The target is a YdeI/OmpD-associated family protein from Actinomycetes.

Target sequence: MRGRHLLGLSNANRQAAGVAIGDEVEVEVELDTQPRVVVEPPDFARALDDDPVARAAYDGLAYSRKREHVRAIESAKSPDTRRRRIEKAIATLRD

Starting antibody Fv, with VH and VL each numbered sequentially: VH: QVQLVQSGAEVKKPGASVKVSCKASGYTFTDRIMHWVRQAPGQGLEWMGYILPDTGNTNYHQNFKDRVTMTRDTSISTAYMELSRLRSDDTAVYYCARRSLGYREDDRSPPWGQGTTVTVSS VL: DIVMSQSPSSLSASVGDRVTITCKSSQSIEDNYNGIQALAWYQQKPGKSPKLLIYWGSNRASGVPDRFSGSGSGTDFTLTISSLQPEDFATYYCQQNGDDITFGQGTKLEIK

Folding the sequences together gives this model.
């Protein structure tokens, strides 16, 4: 964003940031906002990139839905479980 | 086509070591877990462990933990399994096997190498 | 280790028969997060590497004839061949990957 940006803050985050968002504008703020980006594990990212339909569906998900997919994948107890959860996520996204 | 090609048969004496290679082609080597499985004559399949080719991290079954080392060379897409302090009951066919996704994989099955016969005799 | 127990250990049948092989795990191998059964079935012919038939308990791998089907959940699983063909002579293994990997001891299927 212009490097820093501020959209969709919770009430607590708005207060913590003390920000001058009001000016509209332009000065967006150094916020105490959490990024609204879910970091994709590299193996999940490759699986999504290899399936354009699934990639597009995933990119359209709300933040909380993306986080659920990533949490399920990262909570796997073994690599085989992790791969199975990635496979299932991709299959679900193509529906 | 996905292919796993293993090194040739080995004859060893008790106490020696063996190192079996498994060269992968037809897919991105670092994207898939590589398992090692052996089969003694007339017996079932026995899982030995796996390696994650992207990191080199391994997980060994308890029965082999003190004697097995799994490594890989990503520059030539090759996995290795070394078993030390060989005993006669280590005589088996040793397989490398890539985990298949099933849903998105070509076909037919997860690739298994052709097997490497290791014979341990005095 | 999760123990996988197959039954029967061997079986003779005729071409055209319906054949059923069972596999029981010592604990549930269902992924409680998504309901996937961490269970696969393999076919191995003499002198050959194993070939995947079924994954996730009931999904047929690509290229596997539709006479092969898998069913079951939790601890109890079944492989069914609906009309046995001569090329189905083989040993069959179940395999779990819910916690590391464990194979069943195998079921040798002989024709006739």
């Amino acid at each position: 964003m212009r490097g820093r940006h501020l959209l969709g803050l919770s009430n607590a985050n708005r207060q913590a940031a003390g920000v001058a968002i009001g000016d509209e504008v332009e000065v967006e703020v150094e916020l105490d906002t959490q990024p609204r980006v879910v970091v994709e594990p590299p193996d999940f990212a490759r699986a999504l990139d290899d399936d354009p339909v699934a990639r597009a569906a995933y990119d359209g998900l709300a933040y909380s839905r993306k986080r659920e997919h990533v949490r399920a994948i990262e909570s796997a107890k073994s690599p085989d479980t992790r791969r199975r959860r990635i496979e299932k996520a991709i299959a679900t996204l193509r529906d | 086509q996905v292919q796993l090609v293993q090194s040739g048969a080995e004859v060893k004496k008790p106490g020696a070591s063996v190192k079996v290679s498994c060269k992968a082609s037809g897919y991105t080597f670092t994207d898939r877990i590589m398992h090692w499985v052996r089969q003694a004559p007339g017996q079932g399949l026995e899982w030995m462990g796996y390696i994650l080719p992207d990191t080199g991290n391994t997980n060994y079954h308890q029965n082999f933990k003190d004697r097995v080392t799994m490594t890989r060379d990503t520059s030539i897409s090759t996995a290795y399994m070394e078993l030390s302090r060989l005993r006669s009951d280590d005589t088996a066919v040793y397989y490398c096997a890539r985990r298949s996704l099933g849903y998105r994989e070509d076909d037919r099955s997860p690739p298994w190498g052709q097997g490497t016969t290791v014979t341990v005799s005095s | 280790d999760i123990v996988m127990s197959q039954s029967p250990s061997s079986l003779s049948a005729s071409v055209g028969d319906r054949v059923t092989i069972t596999c029981k795990s010592s604990q549930s191998i269902e992924d409680n997060y998504n309901g996937i059964q961490a269970l696969a079935w393999y076919q191995q012919k003499p002198g050959k590497s194993p070939k995947l038939l079924i994954y996730w308990g009931s999904n047929r791998a690509s290229g596997v004839p539709d006479r092969f089907s898998g069913s079951g959940s939790g601890t109890d699983f079944t492989l069914t061949i609906s009309s046995l063909q001569p090329e189905d002579f083989a040993t069959y293994y179940c395999q779990q990957n819910g916690d590391d990997i464990t194979f069943g001891q195998g079921t040798k299927l002989e024709i006739k």

All structures and binding effects described here are computed estimates, and confirming them would take experiments.

The first variant changes VH Tyr50 to Lys and VH Leu52 to Ile, and it is predicted to bind worse than the starting design. Both original CDR-H2 residues rest against target Pro79, whereas the variant cannot be placed reliably on the target. Aromatic rings pair well with proline, so the loss of Tyr is a plausible cause, although the two edits are not tested separately. Neither is kept.

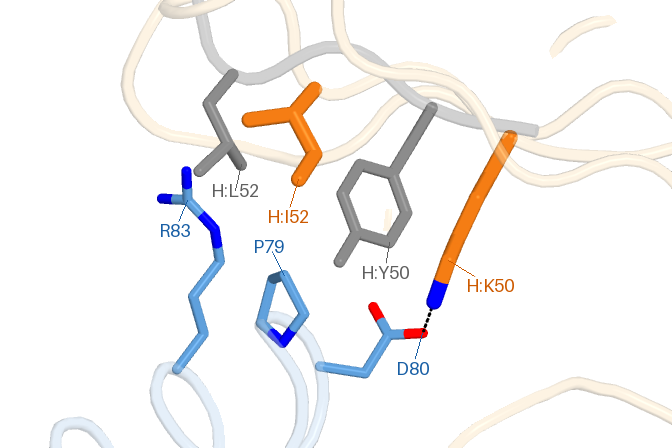
VH Tyr50 to Lys and VH Leu52 to Ile with target Pro79, Asp80 and Arg83, showing old side chains in gray, new ones in orange and target residues in blue. Here and below, any dashes link polar atoms that lie close in one sampled model; the description keeps to bonds found in a majority of the models.

With VL Ile36 to Val, computed binding goes down. In the parent sequence, this CDR-L1 isoleucine lies against target Lys88. Valine is one carbon smaller and may cover less of the lysine's nonpolar stem, but the modelled complex is too uncertain to show this. Ile stays.

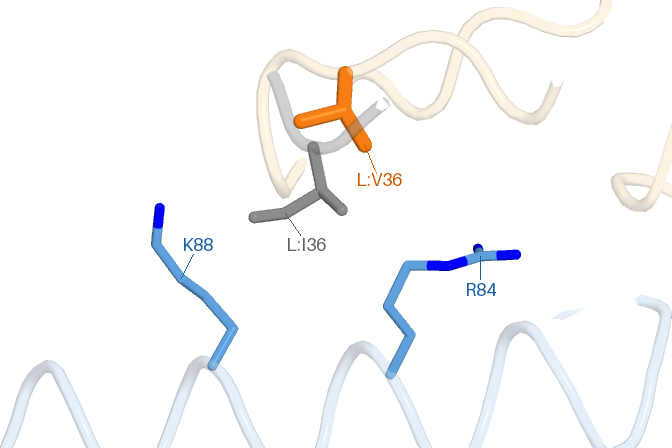
VL Ile36 to Val, shown with target Arg84 and Lys88.

VH Arg104 to His leaves predicted binding about the same. The CDR-H3 arginine forms a salt bridge with target Asp51, while the shorter, mostly neutral histidine finds no consistent partner. That bridge therefore appears to contribute little in this arrangement. The parent sequence keeps Arg.

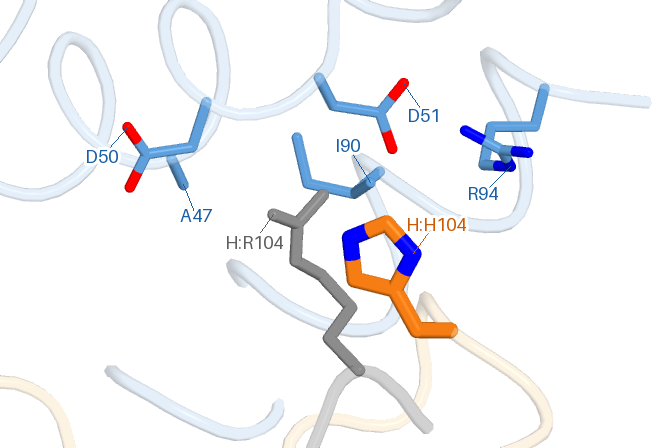
VH Arg104 to His, with target residues including Asp50, Asp51 and Arg94.

The variant carrying VH Arg32 to Asp is predicted to bind better. The CDR-H1 arginine only grazes target Arg83, and the aspartate forms a salt bridge with it. Replacing a like charge with an opposite one is the likely source of the gain. Elsewhere, VL Gly98 adds a backbone hydrogen bond to target Thr81, and VH Leu101 loses its contact with target Glu87. This variant becomes the parent sequence.

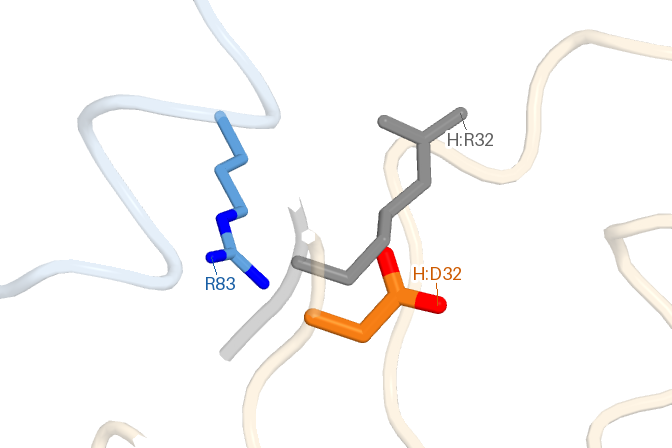
VH Arg32 to Asp, shown with target Arg83.

Predicted binding is weaker when VL Ala38 is changed to Tyr. The alanine, in CDR-L1, makes only marginal contact with target Arg84, and no dependable binding geometry emerges with tyrosine. The large ring may not fit in a space occupied by a methyl group. The edit is dropped.

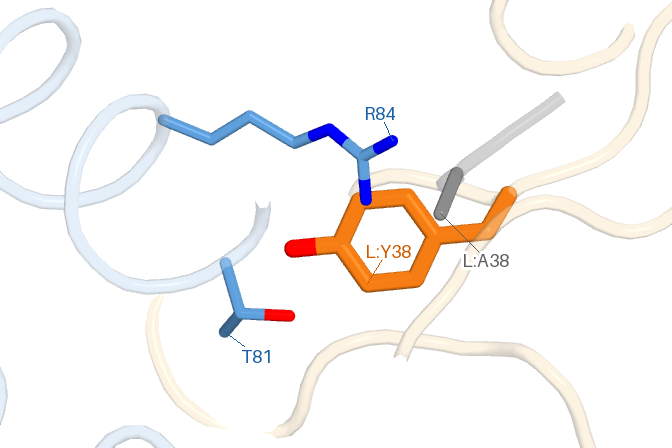
VL Ala38 to Tyr, shown with target Thr81 and Arg84.

VH Leu101 to Tyr scores about level with the parent sequence. The CDR-H3 leucine sits against target Arg83, and the tyrosine lies against target Glu87 instead. VH Arg99 picks up packing with target Arg83, VL Asp31 gains a salt bridge to target Arg84, and VL Asp99 gains a hydrogen bond to target Thr81. These additions bring no clear predicted benefit, and Leu is retained.

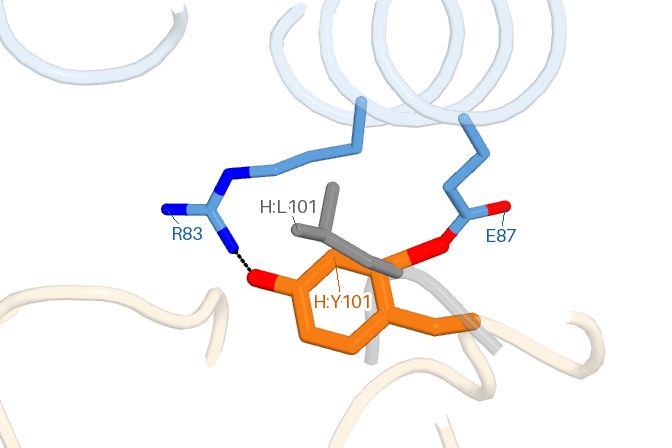
VH Leu101 to Tyr, shown with target Arg83 and Glu87.

A variant with VL Asn34 to Trp is predicted to bind worse and is set aside. The CDR-L1 asparagine contacts target Lys88, but the placement of the tryptophan variant is uncertain. One possible explanation is that a bulky, largely nonpolar ring suits this charged surface less well than a small polar group does.

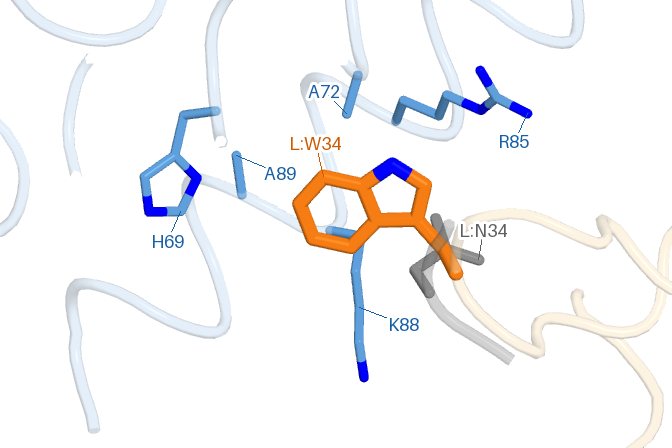
VL Asn34 to Trp, with target residues including His69, Arg85 and Lys88.

Computed binding is essentially unchanged by VH Asp31 to Thr. In the current parent sequence, this CDR-H1 residue makes a backbone hydrogen bond to target Arg83, and threonine preserves it. A main-chain contact need not depend on the side chain, which probably explains the tolerance. The edit is not carried forward.

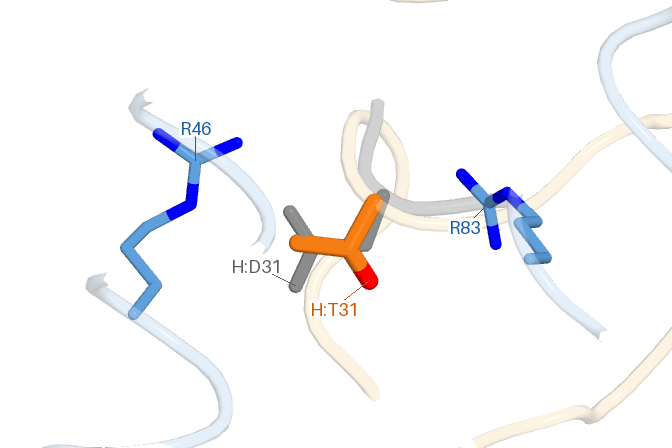
VH Asp31 to Thr, shown with target Arg46 and Arg83.

Combining VH Arg99 to Ser with VL Asn34 to Asp makes predicted binding stronger. The CDR-H3 arginine only brushes target Asp80 and Arg83, whereas serine hydrogen-bonds to that aspartate. VL position 34 exchanges packing against target Lys88 for a salt bridge with target Arg84.

The Fv also shifts on the target. VH Asp54 gains a salt bridge to target Arg46 and VH Tyr103 settles against target Arg84, although VH Arg98 approaches the like charge of target Arg83. VL Ile36 leaves target Lys88, and VL Asn97 and Gly98 lose backbone hydrogen bonds to target Arg84 and Thr81, respectively. Both edits make the Fv more negative, which plausibly suits this arginine-rich site, but neither can be credited alone. Both enter the parent sequence.

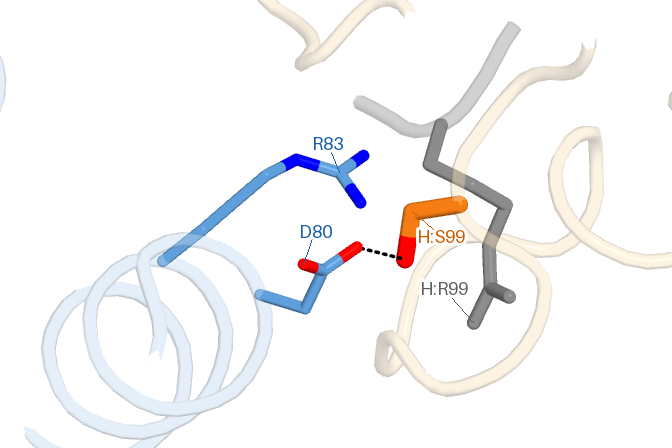
VH Arg99 to Ser, shown with target Asp80 and Arg83.

With VL Gly98 to His, computed binding goes up. The CDR-L3 glycine has only glancing contact with target Lys77, Ser78 and Thr81, while histidine makes backbone hydrogen bonds to the latter two. Because these bonds involve the main chain, the benefit may come from steadying a flexible loop more than from the ring itself. VH Ser100 also gains hydrogen bonds to target Arg83 and Arg84, as does VL Tyr33 to target His69. The hydrogen bond from VH Ser99 to target Asp80 is lost, as are the salt bridges from VL Asp31 and Asp34 to target Arg84. The edit joins the parent sequence.

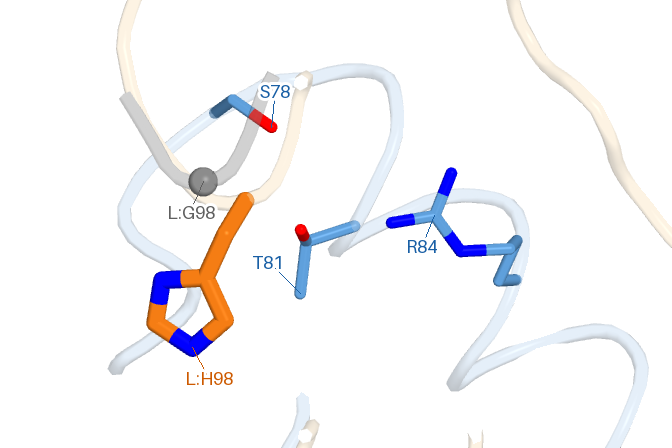
VL Gly98 to His, shown with target Ser78, Thr81 and Arg84.

VL Asn97 to Trp scores far below the parent sequence. Tryptophan keeps this CDR-L3 position's backbone hydrogen bonds to target Ser78 and Thr81 and packs more broadly, but it lacks asparagine's hydrogen bond to target Arg84. Backbone bonds from VH Ser100 to target Arg84 and from VL His98 to target Ser78 also disappear. The ring seems to disrupt a polar network, and a restored salt bridge between VL Asp31 and target Arg84 does not compensate. Asn is kept.

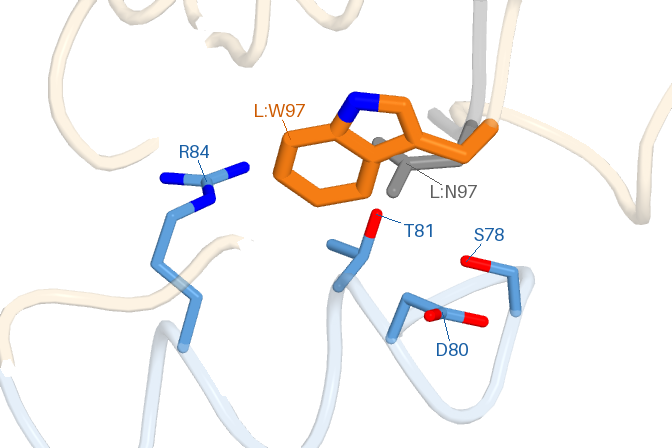
VL Asn97 to Trp, shown with target Ser78, Asp80, Thr81 and Arg84.

The variant pairing VH Ile33 to Val with VH Tyr103 to Arg is predicted to bind much worse. The CDR-H1 isoleucine spans target Pro79, Asp80 and Arg83, while valine reaches only the proline. The CDR-H3 tyrosine lies along target Arg84, Glu87 and Lys88 and makes a backbone hydrogen bond to the glutamate, which arginine scarcely reaches. VH Ser100 also loses its bonds to target Arg83 and Arg84, and VH Arg104 loses a salt bridge it now makes with target Glu87. Reduced packing at either edited position could be responsible, and neither edit is kept.

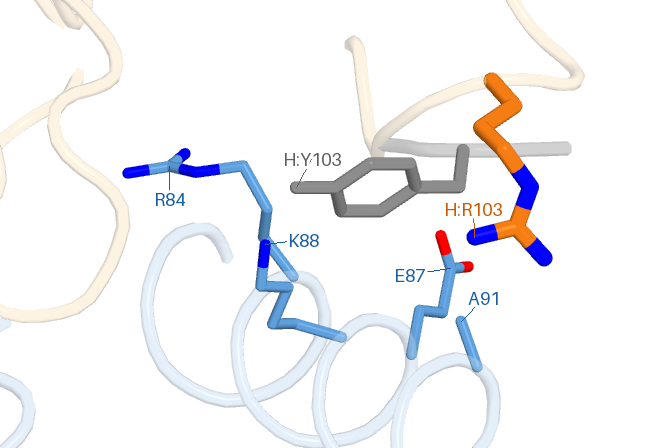
VH Tyr103 to Arg, with target residues including Arg84, Glu87 and Lys88.

When VH Leu101 to Tyr is repeated in the current parent sequence, predicted binding is far weaker. Both side chains only skim target Arg84, so their own contacts do not explain the result. Some contacts form elsewhere, but VH Ser100 and VL Asn97 lose hydrogen bonds to target Arg84, and VL Tyr33 loses its bond to target His69. Since the same edit is neutral in the earlier background, the rearranged interface may accommodate the ring less easily. Leu remains.

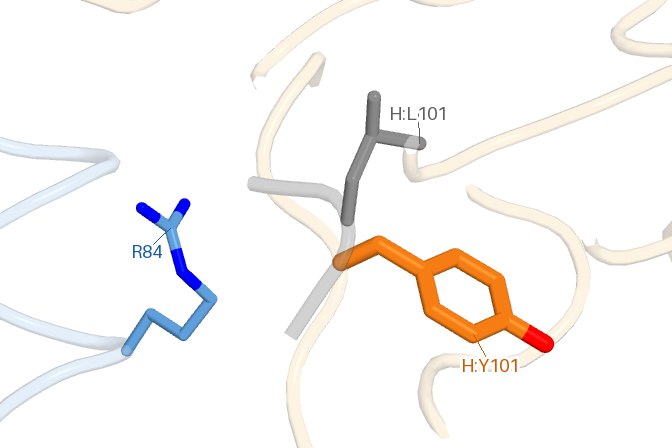
VH Leu101 to Tyr, shown with target Arg84.

Computed binding goes down sharply with VH Tyr103 to Ser and VH Arg104 to Gly. Serine gives up tyrosine's packing along target Arg84, Glu87 and Lys88, and glycine cannot replace arginine's salt bridge to target Glu87. VH Asp32 and Ile33 also lose packing against target Arg83, and VH Asp54 loses its bridge to target Arg46. These losses apparently outweigh any relief from removing a positive charge near target Arg83. The separate costs of the edits are unknown, and both are discarded.

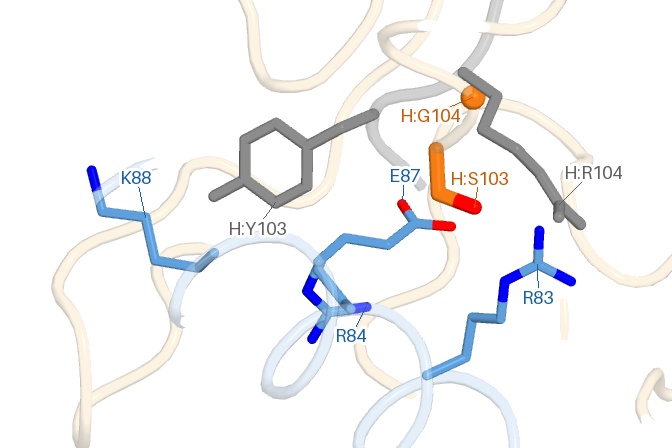
VH Tyr103 to Ser and VH Arg104 to Gly, shown with target Arg83, Arg84, Glu87 and Lys88.

VH Gly102 to Ala scores far below the parent sequence. Neither residue makes much contact with the target, yet the Fv moves. VH Asp32 loses its packing against target Arg83, VH Ser100 loses its hydrogen bond to the same residue, and VH Asp31 replaces VH Asp54 as the partner of target Arg46. Glycine may permit a CDR-H3 shape that an added methyl group disfavors. The edit is not adopted.

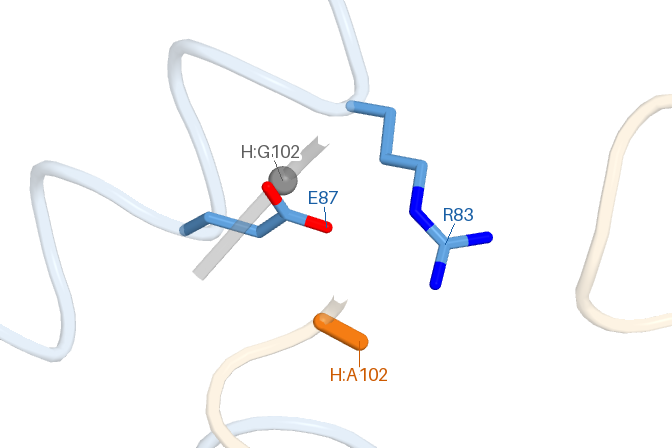
VH Gly102 to Ala with target Arg83 and Glu87, the parent Fv superimposed on the variant's pose.

The best design overall carries VH Arg32 to Asp, VH Arg99 to Ser, VL Asn34 to Asp and VL Gly98 to His. It is predicted to bind far better than the starting design, and its interface is modelled with confidence.

Its sequence: VH: QVQLVQSGAEVKKPGASVKVSCKASGYTFTDDIMHWVRQAPGQGLEWMGYILPDTGNTNYHQNFKDRVTMTRDTSISTAYMELSRLRSDDTAVYYCARSSLGYREDDRSPPWGQGTTVTVSS VL: DIVMSQSPSSLSASVGDRVTITCKSSQSIEDNYDGIQALAWYQQKPGKSPKLLIYWGSNRASGVPDRFSGSGSGTDFTLTISSLQPEDFATYYCQQNHDDITFGQGTKLEIK

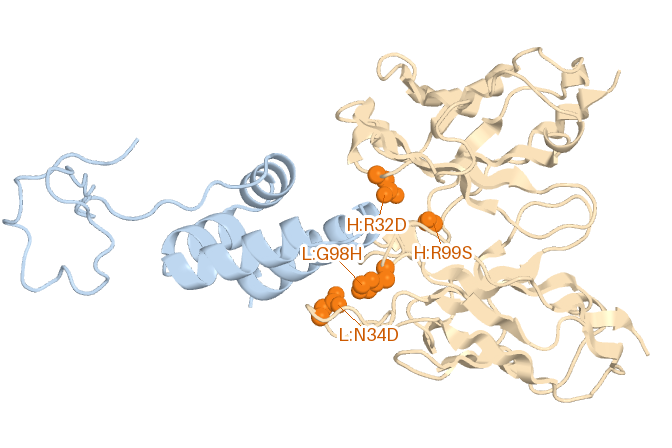
The whole final complex, with the target in pale blue, the Fv in pale orange and side chains that differ from the start as orange spheres.

The predictions favor a binder that meets the basic helix from target Pro79 to Lys88 with acidic and small polar side chains. In the best design, VH Asp32 and Asp107 pair with target Arg83, VL Asp31 with target Arg85, and VH Asp54 with target Arg46 on another helix. VH His35, VH Ser100 and VL Asn97 supply hydrogen bonds around target Asp80, Arg83 and Arg84. His is favored over Gly at VL position 98, where backbone bonds reach target Ser78 and Thr81, and VH Ser99 and VL Asp34 are favored as a pair.

The favored packing comes from aromatic and aliphatic side chains: VH Ile33, Tyr50 and Leu52 around target Pro79, VH Tyr103 along target Arg84, Glu87 and Lys88, and VL Tyr33 and Ile36 against the same helix. The predictions argue against trimming this packing, although the VH evidence comes from paired edits. They also disfavor large rings at VL positions 34, 38 and 97 and, in the final arrangement, Tyr in place of VH Leu101 or Ala in place of VH Gly102.